Reshaping a minibinder for a Thermocladium protein

The target is a UPF0033 domain-containing protein from Thermocladium, or possibly one domain of it: MSQVYEIDVKGVECPQPINAVAKELSKMPIGTQFRIITDNYVCYMMLQRLLKMLGERIDSTTEHEDAEEYEIMATRLM

The starting design is an 87-residue minibinder: QRRLNNEERAAELIAIGEFMLERVGDRSARIRGAIEALIRALERSSSEEVVEGAILDAFVLIVLAQKVGLTKEEAEELIRRARRVAQ

Here is the predicted structure of the unmutated complex.
Amino acid sequence: MSQVYEIDVKGVECPQPINAVAKELSKMPIGTQFRIITDNYVCYMMLQRLLKMLGERIDSTTEHEDAEEYEIMATRLM
Amino acid sequence: QRRLNNEERAAELIAIGEFMLERVGDRSARIRGAIEALIRALERSSSEEVVEGAILDAFVLIVLAQKVGLTKEEAEELIRRARRVAQ
Repeated sequence: MSQVYEIDVKGVECPQPINAVAKELSKMPIGTQFRIITDNYVCYMMLQRLLKMLGERIDSTTEHEDAEEYEIMATRLM
Repeated sequence: QRRLNNEERAAELIAIGEFMLERVGDRSARIRGAIEALIRALERSSSEEVVEGAILDAFVLIVLAQKVGLTKEEAEELIRRARRVAQ
């Protein structure tokens, strides 16, 4: 049983993923675990700053630089 | 267009932050506080490390501020200014 909410923003030009992720967060109950996937390192950095600014907990980050794929695992706290 | 030096970049990011602060006002203490932190950091230093981090923060804050005080047109203009700084 998977409870991880998936947000895939690969192929989306910065800073457009910021708004998309913020909108998805507004739909999530507190306690929801979610995963963000992007193919842009700058977006990956911006998204981490977004989560910190919003008070969400970043649980882990994974960088697959060879594949240009970056993953953020986080938990909705606010 | 000439590339901005870090002092010019810091000054423009502060101006962007002040614009957002005026529009956000008291609508969000969290977003207001983050904008204030951006401005204070840039007032203390215009080192490349501080400026590069502030550019990332500015993009995030412009998007967030659009939800609580900026019009779409204002946000688009601030994004253009931030992109100019990032060049």

The site is a largely helical surface where the target's P15, I18, M45, M46, L50, M53 and L54 lie beside the polar N19 and charged R49. The binder meets it mainly with helix 3, flanked by R30 on helix 2 and R83 on helix 4. All structures and effects here are computed, and none has been confirmed by experiment. Each step makes swaps in the parent sequence, the best design up to that point, and is compared with it.

Problem: What is the verdict on K67Y with R83K: a help, a hindrance, or neither for binding?

Solution: A predicted help. On helix 3, Y67 keeps the lysine's hydrogen bond to the target's N19 and adds contact with A22. K83 gives up the arginine's hydrogen bond to the backbone of target C14. The ring's added surface may explain the gain, but neither swap is tested alone. Both enter the parent sequence.

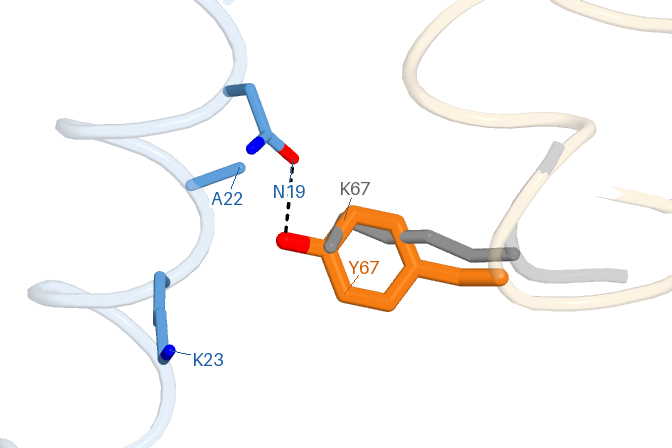
K67Y, with the old side chain in gray, the new in orange, and target residues N19, A22 and K23 in blue. Each close-up shows one of several predicted models, with close polar atoms joined by dashes; the description keeps to bonds found in a majority of the models.

Problem: Is the V60P variant predicted to be the better binder?

Solution: Yes, predicted better. Like valine, proline rests against the target's M46, L50 and M53. The binder's I79 and K83 now reach target P15, while its R30 leaves L54 and its Y67 eases off A22. Proline usually strains a helix, but here it may adjust helix 3 so that helix 4 sits closer. P60 is carried forward.

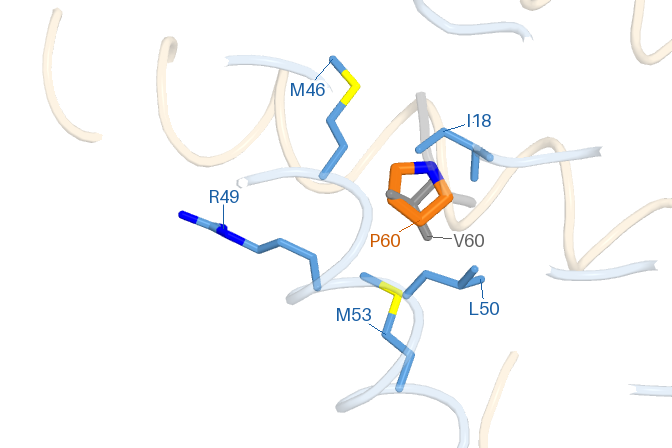
V60P beside target I18, M46, R49, L50 and M53.

Problem: Do R30K, L56A and L61F make the association less stable?

Solution: Yes, far less stable in the model, which cannot place the binder reliably. In the parent sequence, R30 hydrogen-bonds to the backbone of target M53, L61 touches that methionine, and L56 covers M45, M46 and R49. Alanine would probably leave a hollow, though any of these swaps could be responsible. They are dropped.

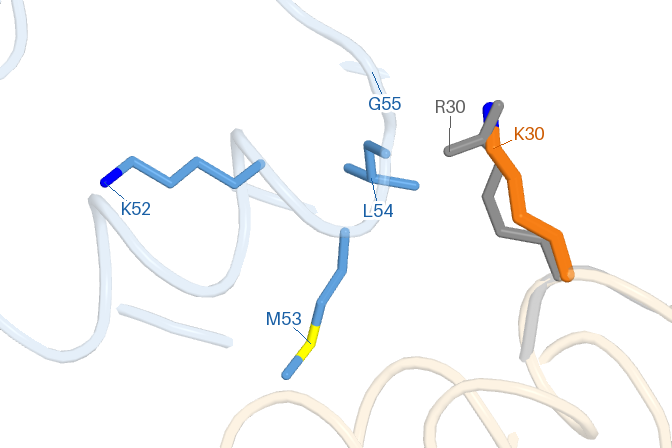
R30K, overlaid on the earlier design's pose, near target K52, M53, L54 and G55.

Problem: Could L61R weaken the interaction?

Solution: Yes, it is expected to weaken it greatly. Arginine still reaches the target's M53, but the binder loses R30's hydrogen bond to that residue's backbone and I79's contact with P15. A positive charge probably sits poorly against methionine and near R30. Leucine stays.

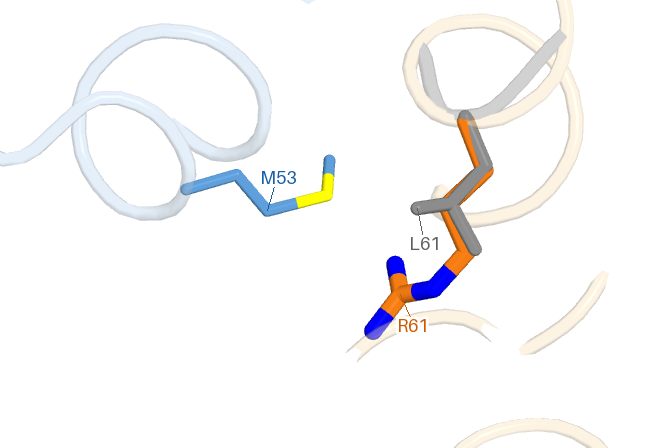
L61R next to target M53.

Problem: Should I expect F59L, Y67M and I79L to boost binding?

Solution: No, expect a steep decline. L59 meets the target's P15 and M46 as phenylalanine did, but with less surface, and L79 largely withdraws from P15. M67, like the tyrosine, only skims target A22. Hydrogen bonds from the binder's R30 and G53 also vanish. Thinner cover over P15 is a plausible cause, and the set is discarded.

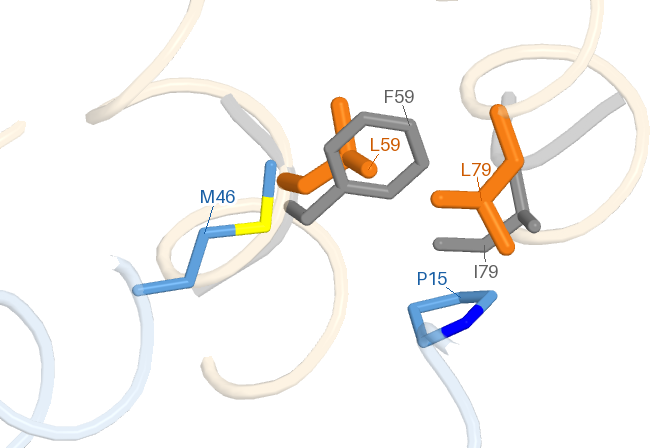
F59L and I79L around target P15 and M46.

Problem: Are D57H and I79V a help, a hindrance, or neither?

Solution: A large predicted hindrance. The binder's D57 forms a salt bridge with the target's R49; histidine lies against that arginine without the charge pairing. The binder's G53 backbone also loses its hydrogen bond to R49, and the shorter V79 hardly reaches target P15. Either swap could matter, and neither is kept.

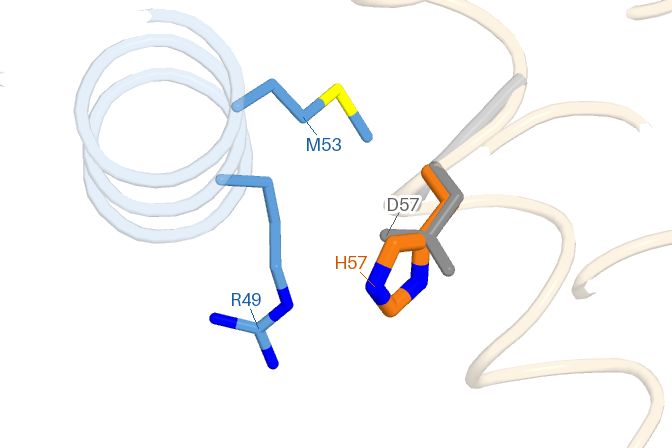
D57H facing target R49 and M53.

Problem: Does the variant with V63E and Q66I come out as the better binder?

Solution: No, predicted worse. E63 keeps valine's contacts with the target's I18 and N19 and adds a hydrogen bond to N19, while position 66 only brushes N19 in either form. The cost of holding a charge beside nonpolar I18 may outweigh the new bond. The parent sequence stands.

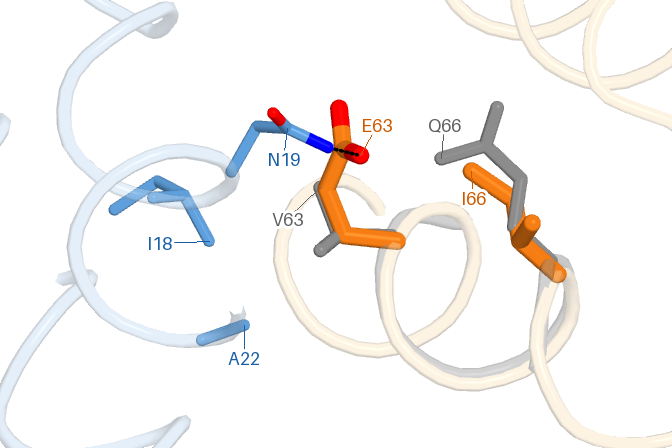
V63E and Q66I near target I18, N19 and A22.

Problem: Do Q1N, P60V and K83R destabilize the association?

Solution: Yes, it is modelled as less stable. The binder's first residue has no lasting target contact either way. V60 touches the same residues as proline, and R83 trades contact with target P15 for its old bond to the C14 backbone. The decline fits the earlier gain from proline, so the swaps are dropped.

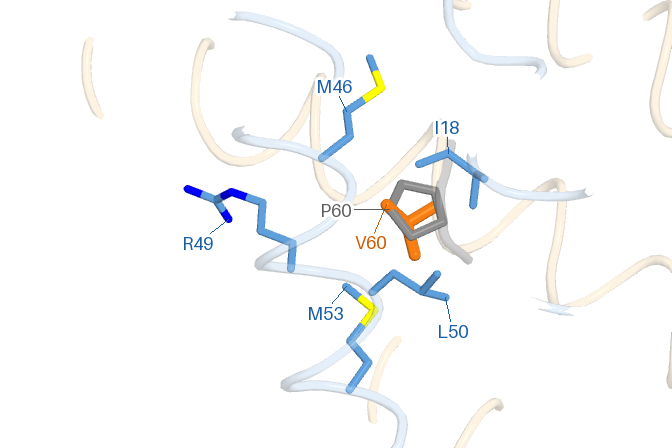
P60V among target I18, M46, R49, L50 and M53.

Problem: Could D57S with L64M loosen the hold on the target?

Solution: Yes, the prediction is much weaker binding. Serine hydrogen-bonds to the target's R49 but cannot form aspartate's salt bridge. M64 keeps leucine's contacts with target L50 and L54, yet neither new residue retains contact with M53. Both losses may contribute, and the pair is set aside.

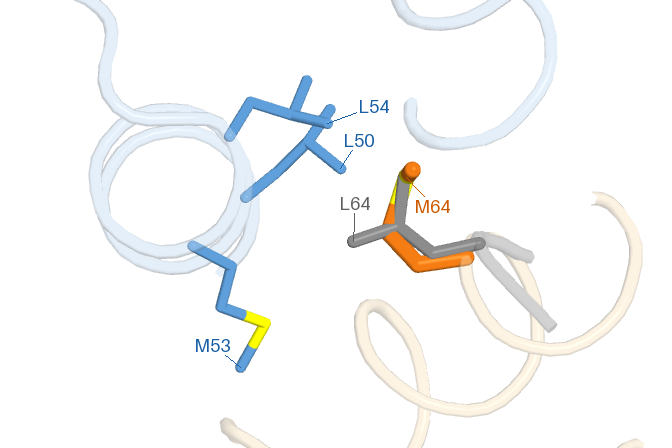
L64M against target L50, M53 and L54.

Problem: Should I expect a boost from G53D and P60V?

Solution: No, a decline is predicted. The binder's D53 forms a salt bridge with the target's R49 in place of glycine's backbone hydrogen bond. V60 keeps proline's partners and adds R49, but the binder's K83 leaves target P15. Giving up proline may outweigh the new charge pair, whose own effect is unknown. Neither swap stays.

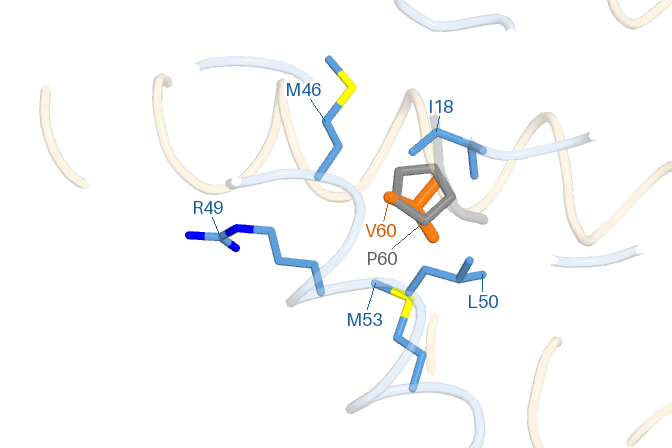
P60V with target I18, M46, R49, L50 and M53.

Problem: What is the verdict on R9K with V63G?

Solution: A major hindrance, by prediction. Position 9 on the binder's helix 1 stays clear of the target. V63 nestles against the target's I18 and N19, which glycine scarcely reaches. Glycine also tends to loosen helices, making it the likelier culprit. The parent sequence is unchanged.

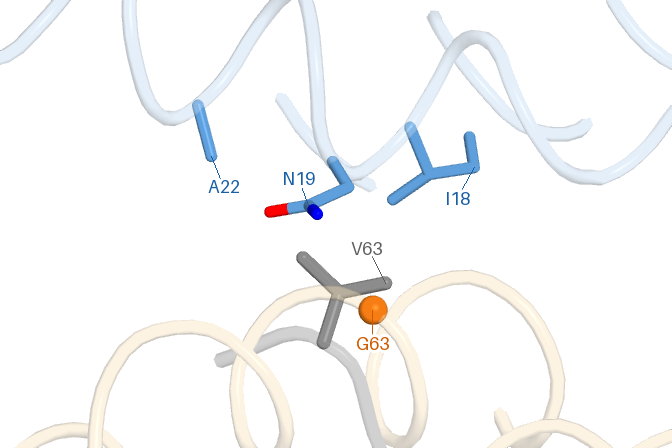
V63G opposite target I18, N19 and A22.

Problem: Is the A15R variant predicted to bind better?

Solution: No, predicted comparable. Neither alanine nor arginine at this helix 1 position holds any contact with the target, which probably explains the indifference, although the binder's Y67 regains target A22. The swap is not adopted.

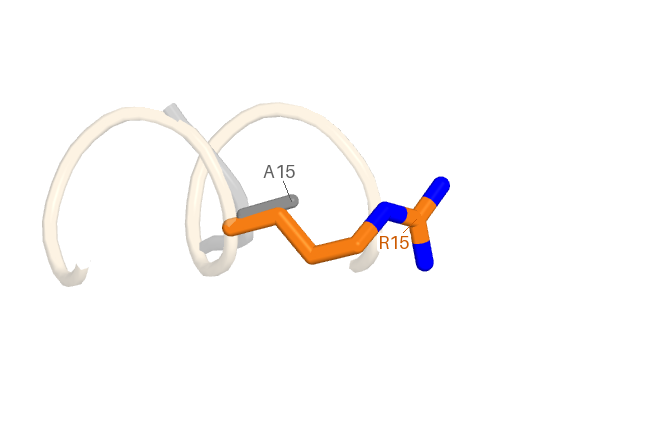
A15R, with no target residue close enough to draw.

Problem: Do I55M, Y67P and I79L make the complex less stable?

Solution: Yes, its computed stability falls. The binder's position 55 only grazes target M46 before and after. P67 loses tyrosine's light touch on the target's A22 and K23, and L79 loses P15. These lost edge contacts, or a second proline in helix 3, may be the cause. The swaps are dropped.

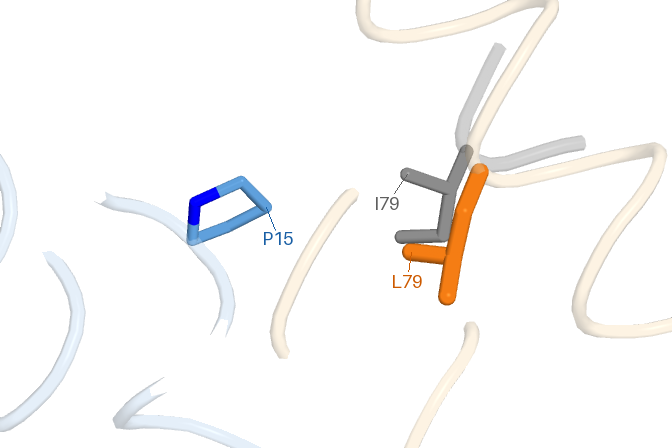
I79L near target P15.

Problem: Could R30K with P60A weaken the interaction?

Solution: Yes, severely in the prediction, and no dependable bound arrangement emerges. Alanine offers less than proline to the target's M46, L50 and M53, and lysine may not reproduce arginine's bond to the M53 backbone. These are guesses without new contacts to inspect. R30 and P60 remain.

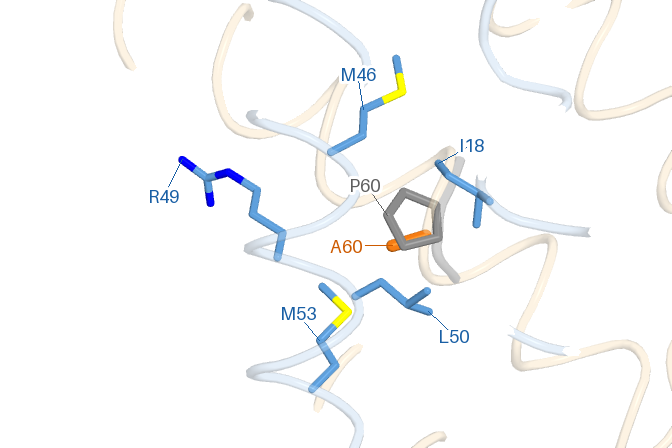
P60A beside target I18, M46, R49, L50 and M53.

Problem: Should I expect I55L, L56M and Q66F to improve binding?

Solution: No, expect a large drop. M56 keeps leucine's contacts with the target's M45, M46 and R49 and extends to V42. The binder's L55 and F66 lose their faint contacts, and its G53 no longer hydrogen-bonds to R49. These changes do not clearly explain so large a fall. None is kept.

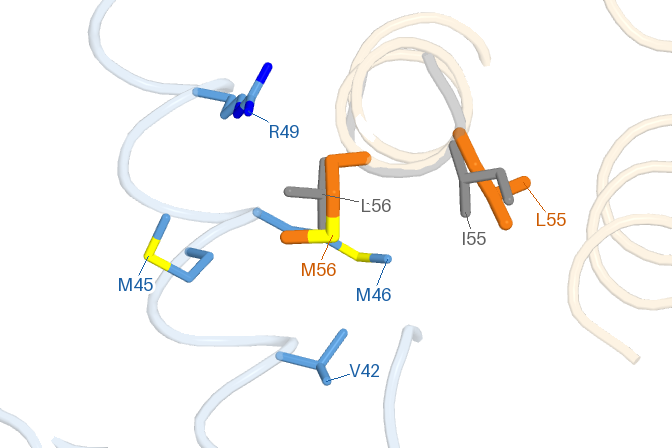
L56M and I55L by target V42, M45, M46 and R49.

Problem: Is L64M alone a help, a hindrance, or neither?

Solution: A predicted hindrance. Methionine touches the target's L50, M53 and L54 as leucine does, but the binder's R30 loses its hydrogen bond, P60 leaves M53 and I79 leaves P15. Branched leucine may seat the helix better. The decline is milder than with D57S included, suggesting that losing aspartate has its own cost. L64 stays.

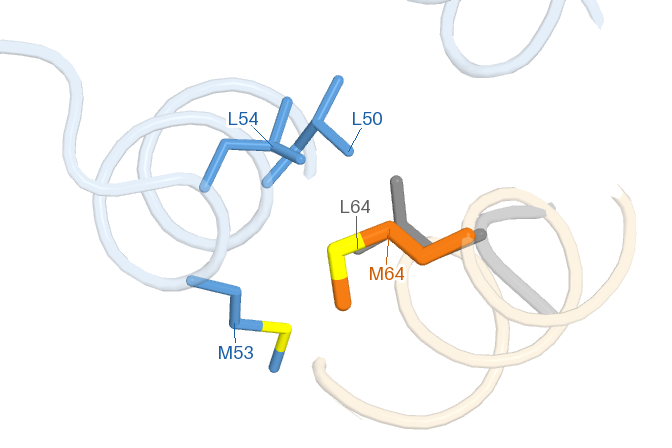
L64M alongside target L50, M53 and L54.

Problem: Is the variant with E18R, A34N and A37R the better binder?

Solution: Yes, predicted better. On helix 2, N34 reaches the target's M53, which alanine did not. The binder's R30 trades its hydrogen bond for contact with target M53 and L54, while I79 eases off P15. Neither new arginine holds a target contact. Fuller cover of M53 may help, though no swap can be credited individually. All enter the parent sequence.

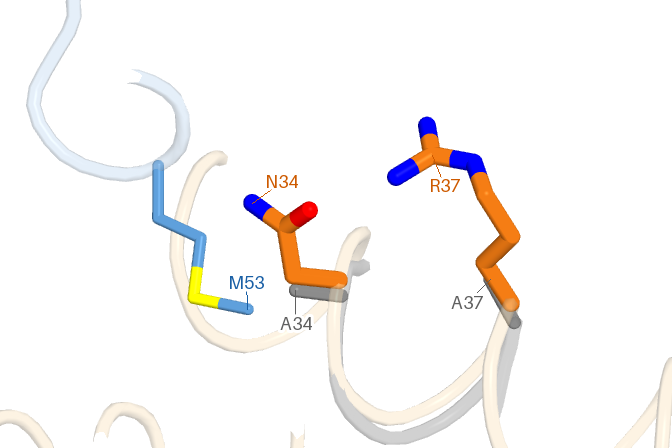
A34N and A37R near target M53.

Problem: Do P60R, L61Y and I79L make the association less stable?

Solution: Yes, much less stable by prediction, with no trustworthy placement of the binder. P60 sits among the target's nonpolar I18, M46, L50 and M53, where a long, charged arginine probably fits badly. Tyrosine may crowd M53, and I79 was only skimming P15. The set is discarded.

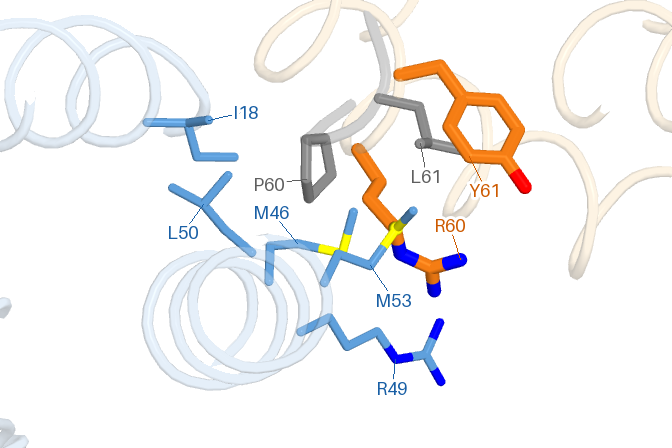
P60R and L61Y facing target I18, M46, R49, L50 and M53.

Problem: Could R30F, I55K and L64W weaken the interaction?

Solution: Yes, a drastic weakening is predicted, and the binder's position is uncertain. Its R30 and L64 both lie against the target's M53 and L54, where bulky rings might collide, and K55 would bring a charge near target M46. The cause remains unresolved, and the swaps are dropped.

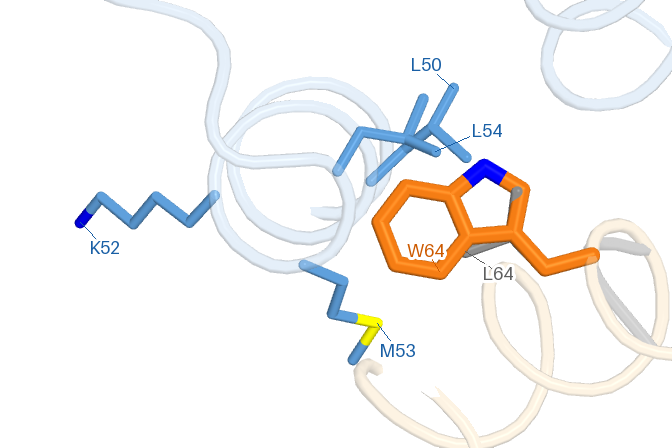
L64W, overlaid on the earlier design's pose, near target L50, K52, M53 and L54.

The best design carries E18R, A34N, A37R, V60P, K67Y and R83K, and is predicted to bind far better than the start, with a confidently modelled interface: QRRLNNEERAAELIAIGRFMLERVGDRSARIRGNIERLIRALERSSSEEVVEGAILDAFPLIVLAQYVGLTKEEAEELIRRAKRVAQ

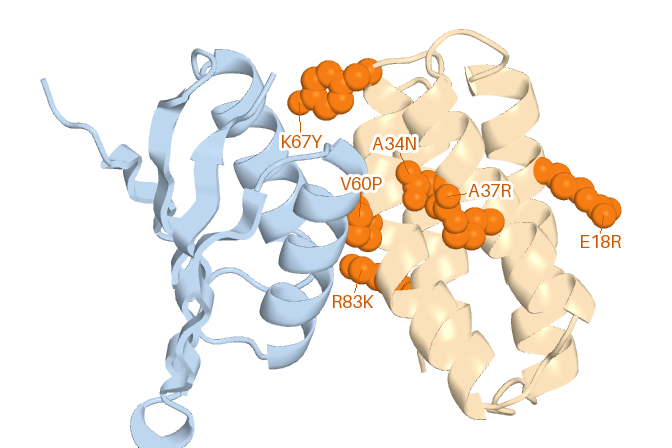
The final complex, with the target in pale blue, the binder in pale orange and side chains changed from the start as orange spheres.

For this target, the predictions favor a close-fitting, mostly nonpolar face on helix 3. Proline at 60 sits over the target's I18, M46, L50 and M53, and leucines at 61 and 64 cover the area around M53. Keep the binder's L56 against M45 and M46, F59 against P15 and M46, and V63 against I18 and N19, though the evidence for these comes from combined swaps.

At the rim, the predictions favor aspartate at 57 and the glycine backbone at 53 to engage the target's R49. The binder's R30 and N34 border target M53, and its K83 meets P15. They argue against arginine at 61 and methionine at 64 and, less directly, against charges, bulky rings or shrunken side chains in the nonpolar center. An added hydrogen bond or salt bridge does not by itself ensure better predicted binding.